The target is serine/threonine/tyrosine-interacting-like protein 1, isoform X6, from Catarrhini (Old World monkeys and apes). The sequence used here may represent a single domain.

Target sequence: MTMMIQTLIVLAKELDAFQPYPIEIVPGEVFLGNFGQACDPKIQKDLKIKAHVNVSMDTGPFFAGDADKLLHIRIEDSPEAQILPFLRHMCHFIEIHLHLGSVVLIFSTQGISRSCAAVIAYLMHCNEQTLQRSWAYVKKCKNNMCPNRGLVSQLLEWEKTILGDSITDIMDPLY

The binding site centers on a target helix rich in histidines and hydrophobic side chains, bordered by a strand and loops that carry charged residues. The binder is a 67-residue minibinder with two helices.

Starting design: MTEEEIMELAKKGTKRYAEIMEEEIKAGAKGGEDLEQQRRFLKMFIPFHIAKLARLIRRRLRRLARQ

The two are predicted to dock like this:
């Protein structure tokens, strides 16, 4: 029983890690992936990916010629990395590309920490929802996601920004 | 409120939002961040922000009317 359960757990993790395509987070619009998938021309063509959010130190020539189709958030996967200053711009970038009919890929080196934090932050923004709810959704889509503790702390600060300054500050001109 | 009043309020709120965002862009520029991209996307987002804010105002007014 215990040995068979451990074997099934290992096999499930291996099958999840052998995911050749990015994960669909917002149907037909936003995908979550890794650097290898972002560099694969077949995946780009199959999913019609036109815009990229790179949340890593990795670089490549796949965005030559149009800087407005790449947002590069150059951070390490470390607790000291600062993603929070980029999140408002990231949300503008994604929403504009989606309104233009583009498919957006959000990725990091392995697709388990930095890019997951970015996807969670975007969902919190576009749905005006809590970190807990957005986290649960992404975890359901990608069960091995694991943003580092520094990124989690910054998502908590982002939650205050989304819920604290959105409606009240905007409605101030009513008074 | 009339629809015209809702849209004028949404435009006012969006102007304030844009002012706040410009201050944040200036604060983030201290390390050579891509200010041009940030400003271009903020400008493109303005009409979408107006529409979003108008929708939020209408939703709040509907909630108040139900009470």

At the outset, binder helix 1 places Y17 against the target's H92 and M21 against its R88. Helix 2 lays Q38, F41, M44, F45 and F48 along the target helix from H89 to H99. All structures here are predicted, and every difference in binding is a computational estimate rather than a measurement. Each trial is made from, and compared with, the best design so far, called the reference.

## Trial 1: H49->F

The change H49->F, in binder helix 2, is predicted to be severely damaging. H49 has no consistent contact with the target, yet the phenylalanine variant cannot be placed reliably on the site. The contacts do not explain this result. The starting design remains the reference.

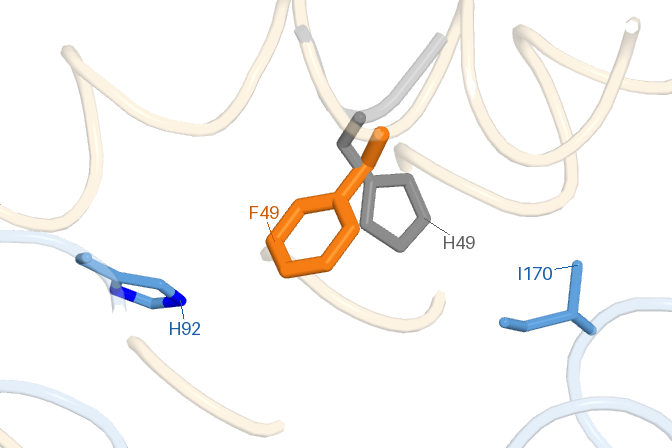
H49->F overlaid on the reference pose near target H92 and I170, with the old side chain gray, the new one orange and target residues blue. Here and below, any dashes link polar atoms that lie close in one sampled model; the text counts only contacts that most of the models share.

## Trial 2: Q38->L

For Q38->L, also in helix 2, the predicted effect is strongly advantageous. Both side chains rest against the target's H89, but leucine offers the ring a nonpolar surface and may avoid the cost of burying an amide.

The binder also shifts. Its Y17 gains a hydrogen bond to the target's R88, and its I20 and E24 settle against the same arginine. It gives up the hydrogen bond from Q37 to the backbone of target A67, the contact of F41 with target D68, and the salt bridge from R59 to target E128. Some of the benefit may therefore come from the new seating. This variant becomes the reference, and L38 is carried forward.

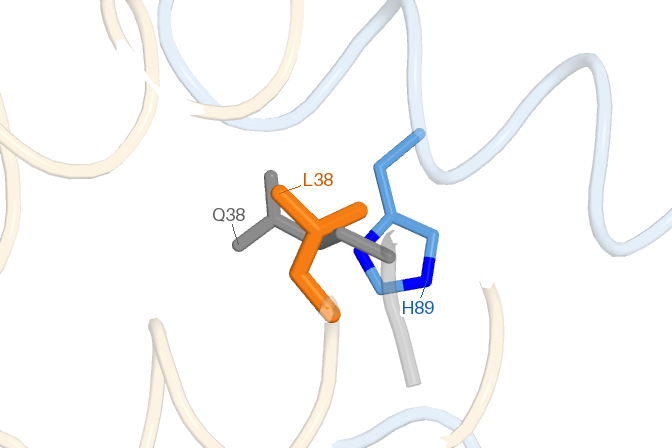
Q38->L beside the target's H89.

## Trial 3: E33->K

The charge reversal E33->K, in helix 2, is predicted to be tolerated, with essentially no change in binding. In the reference, E33 forms a salt bridge with the target's R74, whereas lysine only grazes it. That ion pair apparently contributes little, as is common where water competes for the charges. The reference keeps E33.

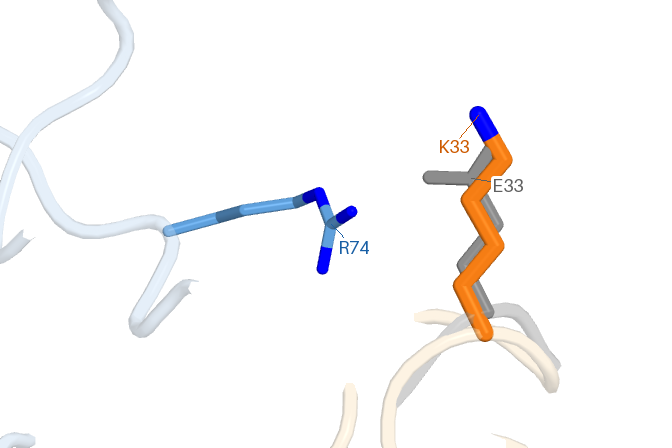
E33->K beside the target's R74.

## Trial 4: E24->K and R40->W

Together, E24->K in helix 1 and R40->W in helix 2 are predicted to be highly damaging. Binder E24 lies against the target's P85 and R88 and forms a salt bridge with the arginine, while binder R40 now only brushes target A67 and D68. The variant has no dependable bound arrangement. Lysine may repel R88, or tryptophan may fit poorly beside the loop, but the two effects cannot be separated here. Neither change is kept.

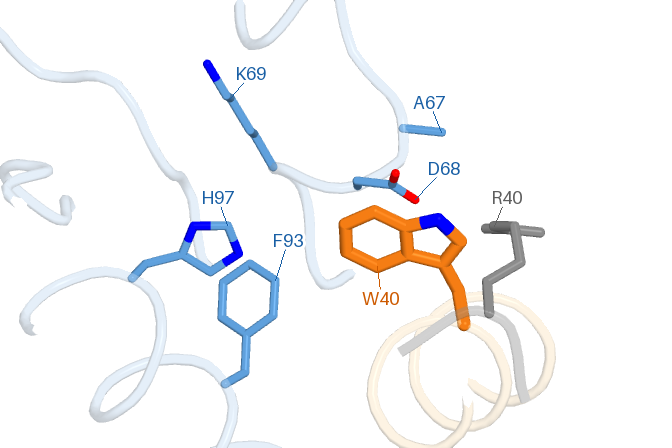
R40->W overlaid on the reference pose, with target A67, D68, K69, F93 and H97.

## Trial 5: Y17->V and F45->L

Pairing Y17->V in helix 1 with F45->L in helix 2 is predicted to be severely damaging. The binder's Y17 lies against and hydrogen-bonds to target R88 and H92, and its F45 covers target H92 and I96. With smaller aliphatic groups at both positions, no reliable complex emerges. Each change removes an aromatic neighbor of H92, so either could be responsible. The reference stands.

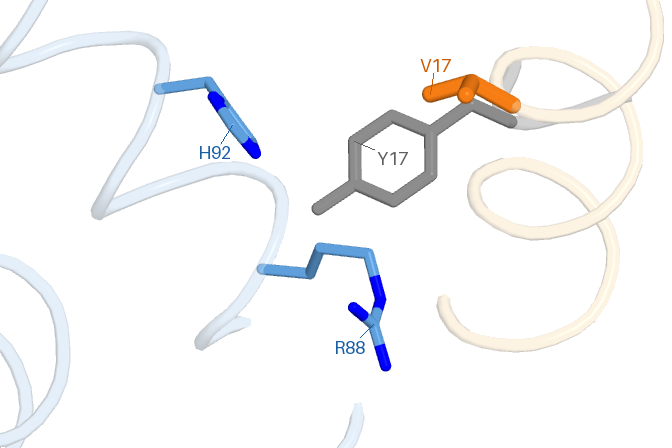
Y17->V superimposed on the reference pose, with target R88 and H92.

## Trial 6: F45->L

On its own, F45->L is predicted to be highly damaging. Without the ring that meets the target's H92 and I96, the binder's placement becomes uncertain. Leucine is also hydrophobic, so the position probably depends on the reach or flat face of phenylalanine. This change suffices to account for the previous outcome, leaving the effect of Y17->V unknown. F45 stays.

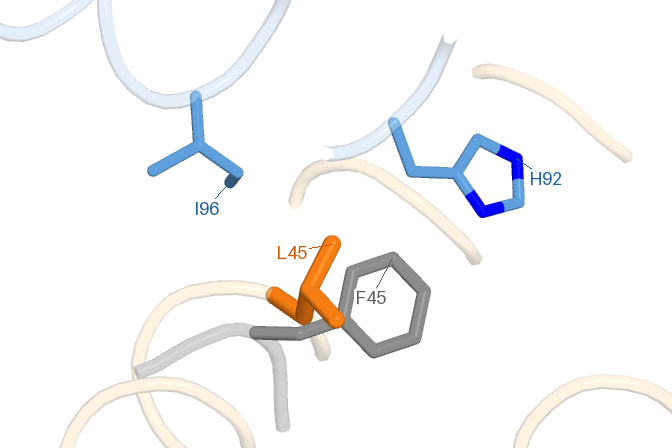
F45->L beside the target's H92 and I96.

## Trial 7: E24->R and D34->E

Combining E24->R in helix 1 with D34->E in helix 2 is predicted to be strongly damaging. Each original acid pairs with a target arginine, E24 with R88 and D34 with R74, and D34 also touches target F86. The variant yields no trustworthy interface. Arginine facing arginine is a plausible cause, although the longer acid at binder position 34 could also disturb the fit. Both changes are dropped.

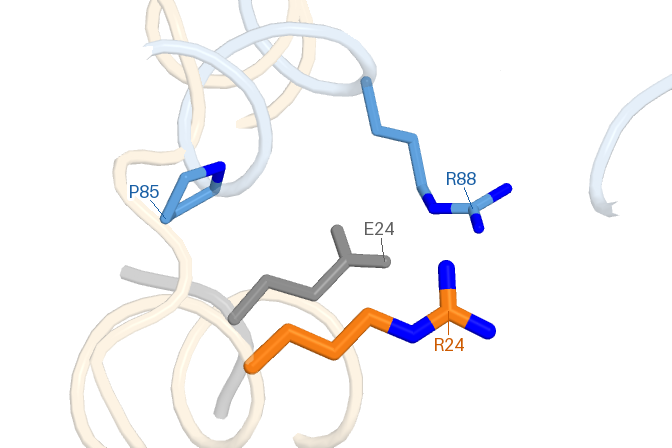
E24->R overlaid on the reference pose, with target P85 and R88.

## Trial 8: R40->Y

The single change R40->Y, in helix 2, is predicted to be severely damaging. R40 makes only glancing contact with the target's A67 and D68, yet the tyrosine variant finds no well-defined position. Such light contacts do not explain so large an effect. Longer-range attraction to D68 may matter, or an aromatic ring may be hard to accommodate, and either idea is consistent with the earlier variant containing R40->W. The reference retains R40.

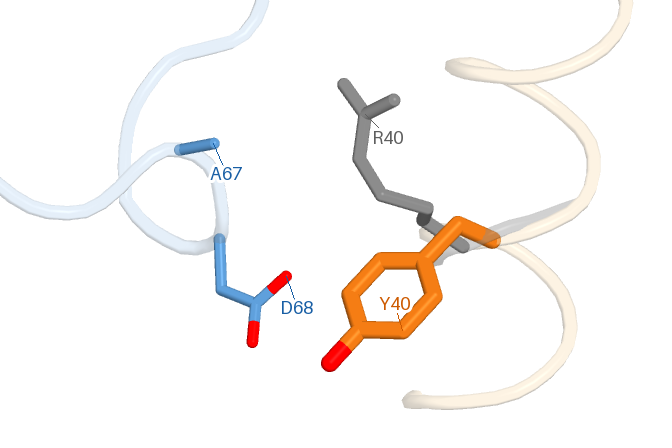
R40->Y superimposed on the reference pose, with target A67 and D68.

## Trial 9: E33->R and F48->Y

When E33->R and F48->Y are made together in helix 2, the result is predicted to be highly damaging. Binder position 33 loses its salt bridge to target R74 and finds no lasting partner. Binder F48 touches target E95, I96 and H99, whereas tyrosine keeps the first two and adds a hydrogen bond to E95. The binder also moves, and its I20 leaves target R88. The new hydrogen bond evidently does not offset the losses, though this trial cannot assign them to either change. The pair is discarded.

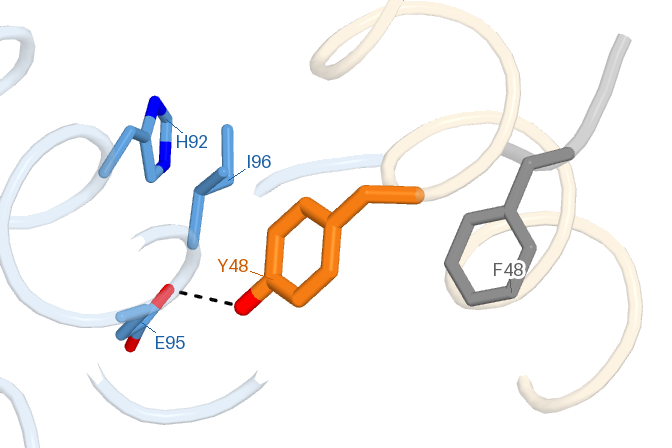
F48->Y with target H92, E95 and I96, the reference binder overlaid on the variant's pose.

## Trial 10: E24->Y and D34->Q

The changes E24->Y and D34->Q, one in each helix, are jointly predicted to be strongly damaging. Neutral side chains cannot reproduce the salt bridges to the target's R88 and R74, and the variant has no convincing placement. Alongside trials 4 and 7, this suggests that at least one of these acids matters, but none of those trials changes either alone. Both acids remain.

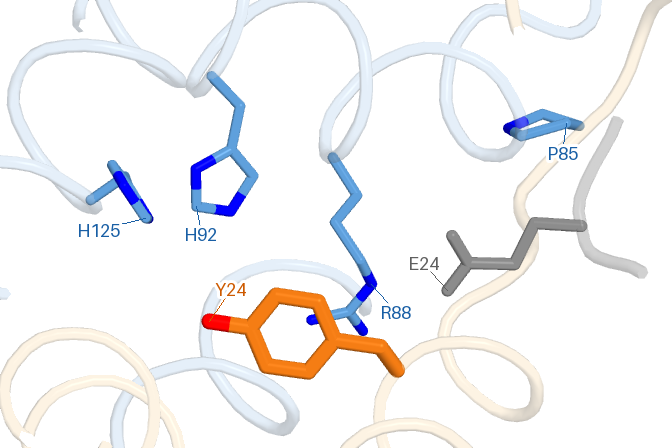
E24->Y overlaid on the reference pose, with target P85, R88, H92 and H125.

## Trial 11: Y17->R and F41->M

Introducing Y17->R in helix 1 with F41->M in helix 2 is predicted to be severely damaging. Binder F41 occupies the middle of the site, among target H89, H92, F93 and I96, while binder Y17 engages target R88 and H92. How the variant would sit is unresolved. Flexible methionine may fill the central space less well than a ring, and the new arginine may be repelled by R88. Neither change is retained.

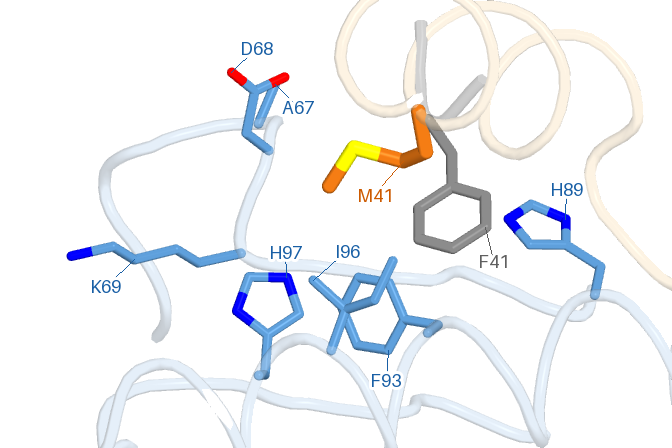
F41->M superimposed on the reference pose, with target residues including H89, F93, I96 and H97.

## Trial 12: E33->S

Shortening a helix 2 side chain with E33->S is predicted to be tolerated, leaving binding about level. Serine scarcely reaches the target's R74, so the salt bridge disappears, while binder I57 gains a contact with target M171. As with lysine, the ion pair appears dispensable. With no clear gain, the reference is unchanged.

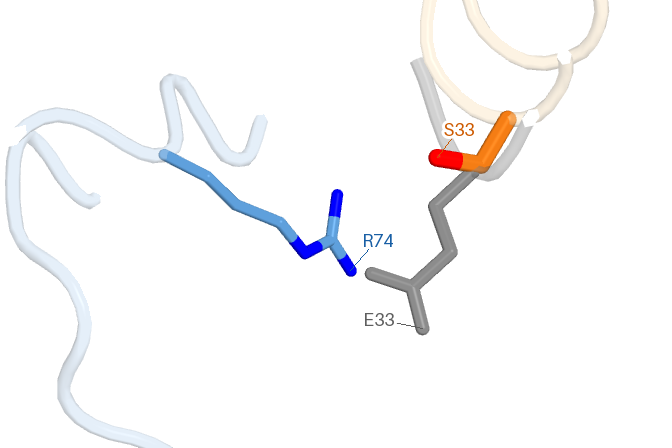
E33->S beside the target's R74.

## Trial 13: E33->D

The change E33->D is predicted to be tolerated, neither helping nor harming appreciably. Aspartate preserves the charge but is one methylene shorter, and it keeps neither the bridge to target R74 nor any other persistent contact. This supports the view that binder position 33 contributes little directly. The reference still carries glutamate.

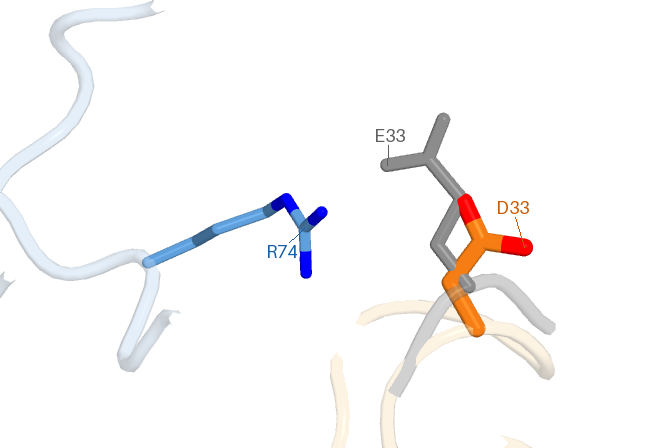
E33->D beside the target's R74.

## Trial 14: M21->Q and I25->N

In helix 1, the combination of M21->Q and I25->N is predicted to be highly damaging. The binder's M21 leans on target R88 and its I25 on target F86. With polar amides in their places, no reliable binding mode appears. Lost nonpolar packing is a likely reason, and asparagine also tends to weaken helices, but each change's share is unknown. Both are set aside.

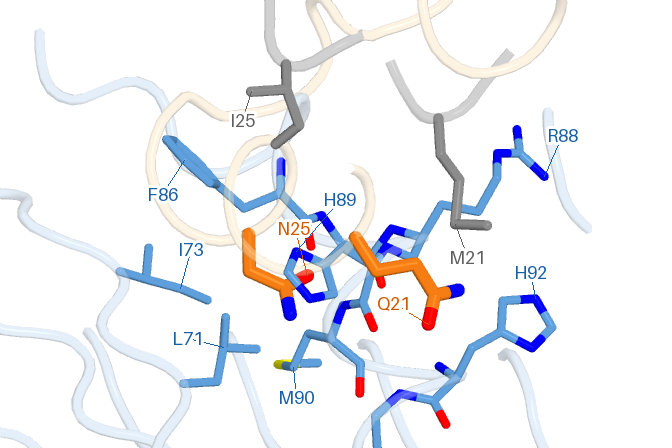
M21->Q and I25->N overlaid on the reference pose, with target residues including F86, R88, H89 and H92.

## Trial 15: F48->Y

Made alone, F48->Y is predicted to be tolerated, with no appreciable difference from the reference. Tyrosine preserves the ring's contacts with target E95, I96 and H99 and adds a hydrogen bond to E95, which may merely replace bonds to water. The damage in trial 9 therefore points to E33->R or to the combination. Positive charge alone is an unlikely explanation, since E33->K is tolerated. F48 stays in the reference.

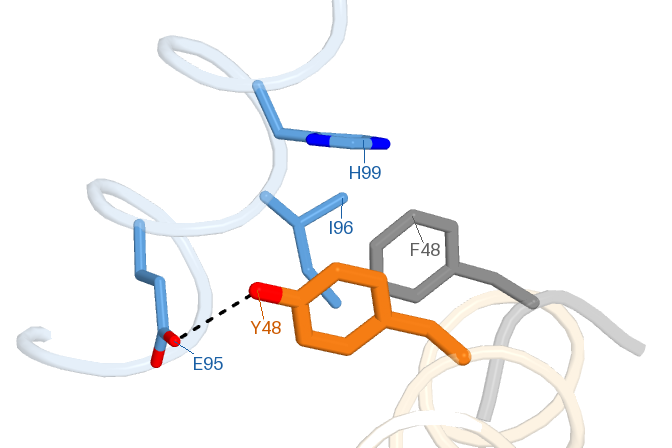
F48->Y beside the target's E95, I96 and H99.

## Trial 16: Y17->E and I25->V

Together, Y17->E and I25->V, both in helix 1, are predicted to be advantageous. Like tyrosine, glutamate lies against the target's R88 and H92 and hydrogen-bonds to H92, but it now forms a salt bridge with R88. The smaller valine maintains the contact with target F86. Elsewhere, binder M21 gains contacts with target H89 and H92, and binder K52 reaches target E95. Better charge pairing at R88 and closer packing are plausible reasons, although neither change can be credited alone. Both are carried forward.

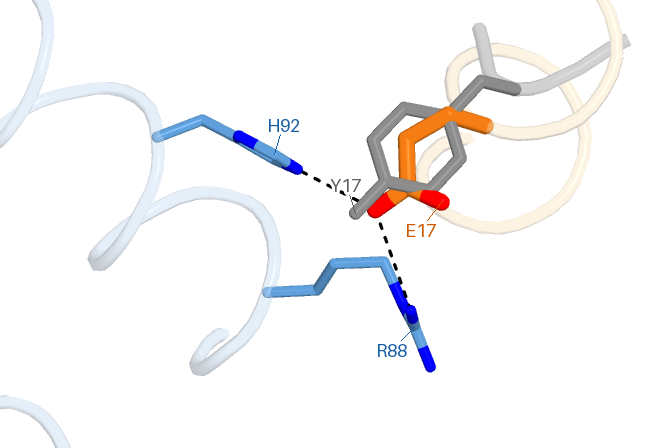
Y17->E beside the target's R88 and H92.

## What the target favors

The best design carries Y17->E, I25->V and Q38->L, and is predicted to bind far better than the starting design.

Final design: MTEEEIMELAKKGTKREAEIMEEEVKAGAKGGEDLEQLRRFLKMFIPFHIAKLARLIRRRLRRLARQ

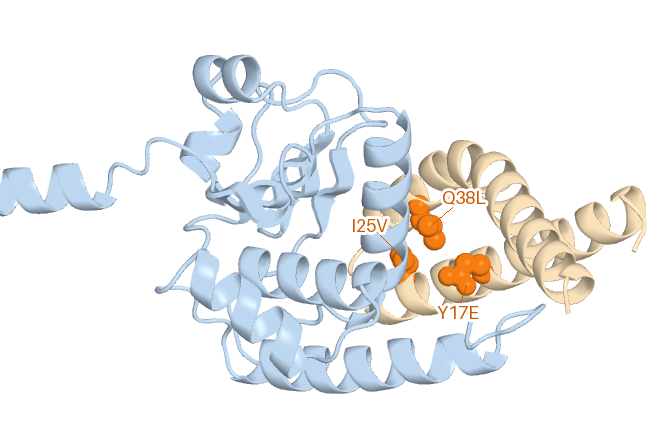
The whole final complex, with the target pale blue, the binder pale orange and the side chains that differ from the start as orange spheres.

The predictions favor a nonpolar face on binder helix 2, where L38, F41, M44, F45 and F48 follow the target helix from H89 to H99. The clearest single-change evidence supports leucine over glutamine at 38 and phenylalanine over leucine at 45. A ring at 41 also appears useful, on the evidence of a paired change, and position 48 accepts phenylalanine or tyrosine.

Around this core, the predictions favor binder acids facing target arginines: E17 and E24 at R88, and D34 at R74. They also favor nonpolar side chains at binder positions 21 and 25, beside target R88 and F86. These preferences all come from paired changes and are individually less certain. Binder position 33 is more permissive, accepting glutamate, aspartate, serine or lysine.

The changes to avoid, according to the predictions, are F45->L, R40->Y and H49->F, even though the last two replace residues with little or no target contact. Combinations that put positive charge next to target R88, neutralize binder positions 24 and 34, make positions 21 and 25 polar, or join E33->R with F48->Y are also disfavored.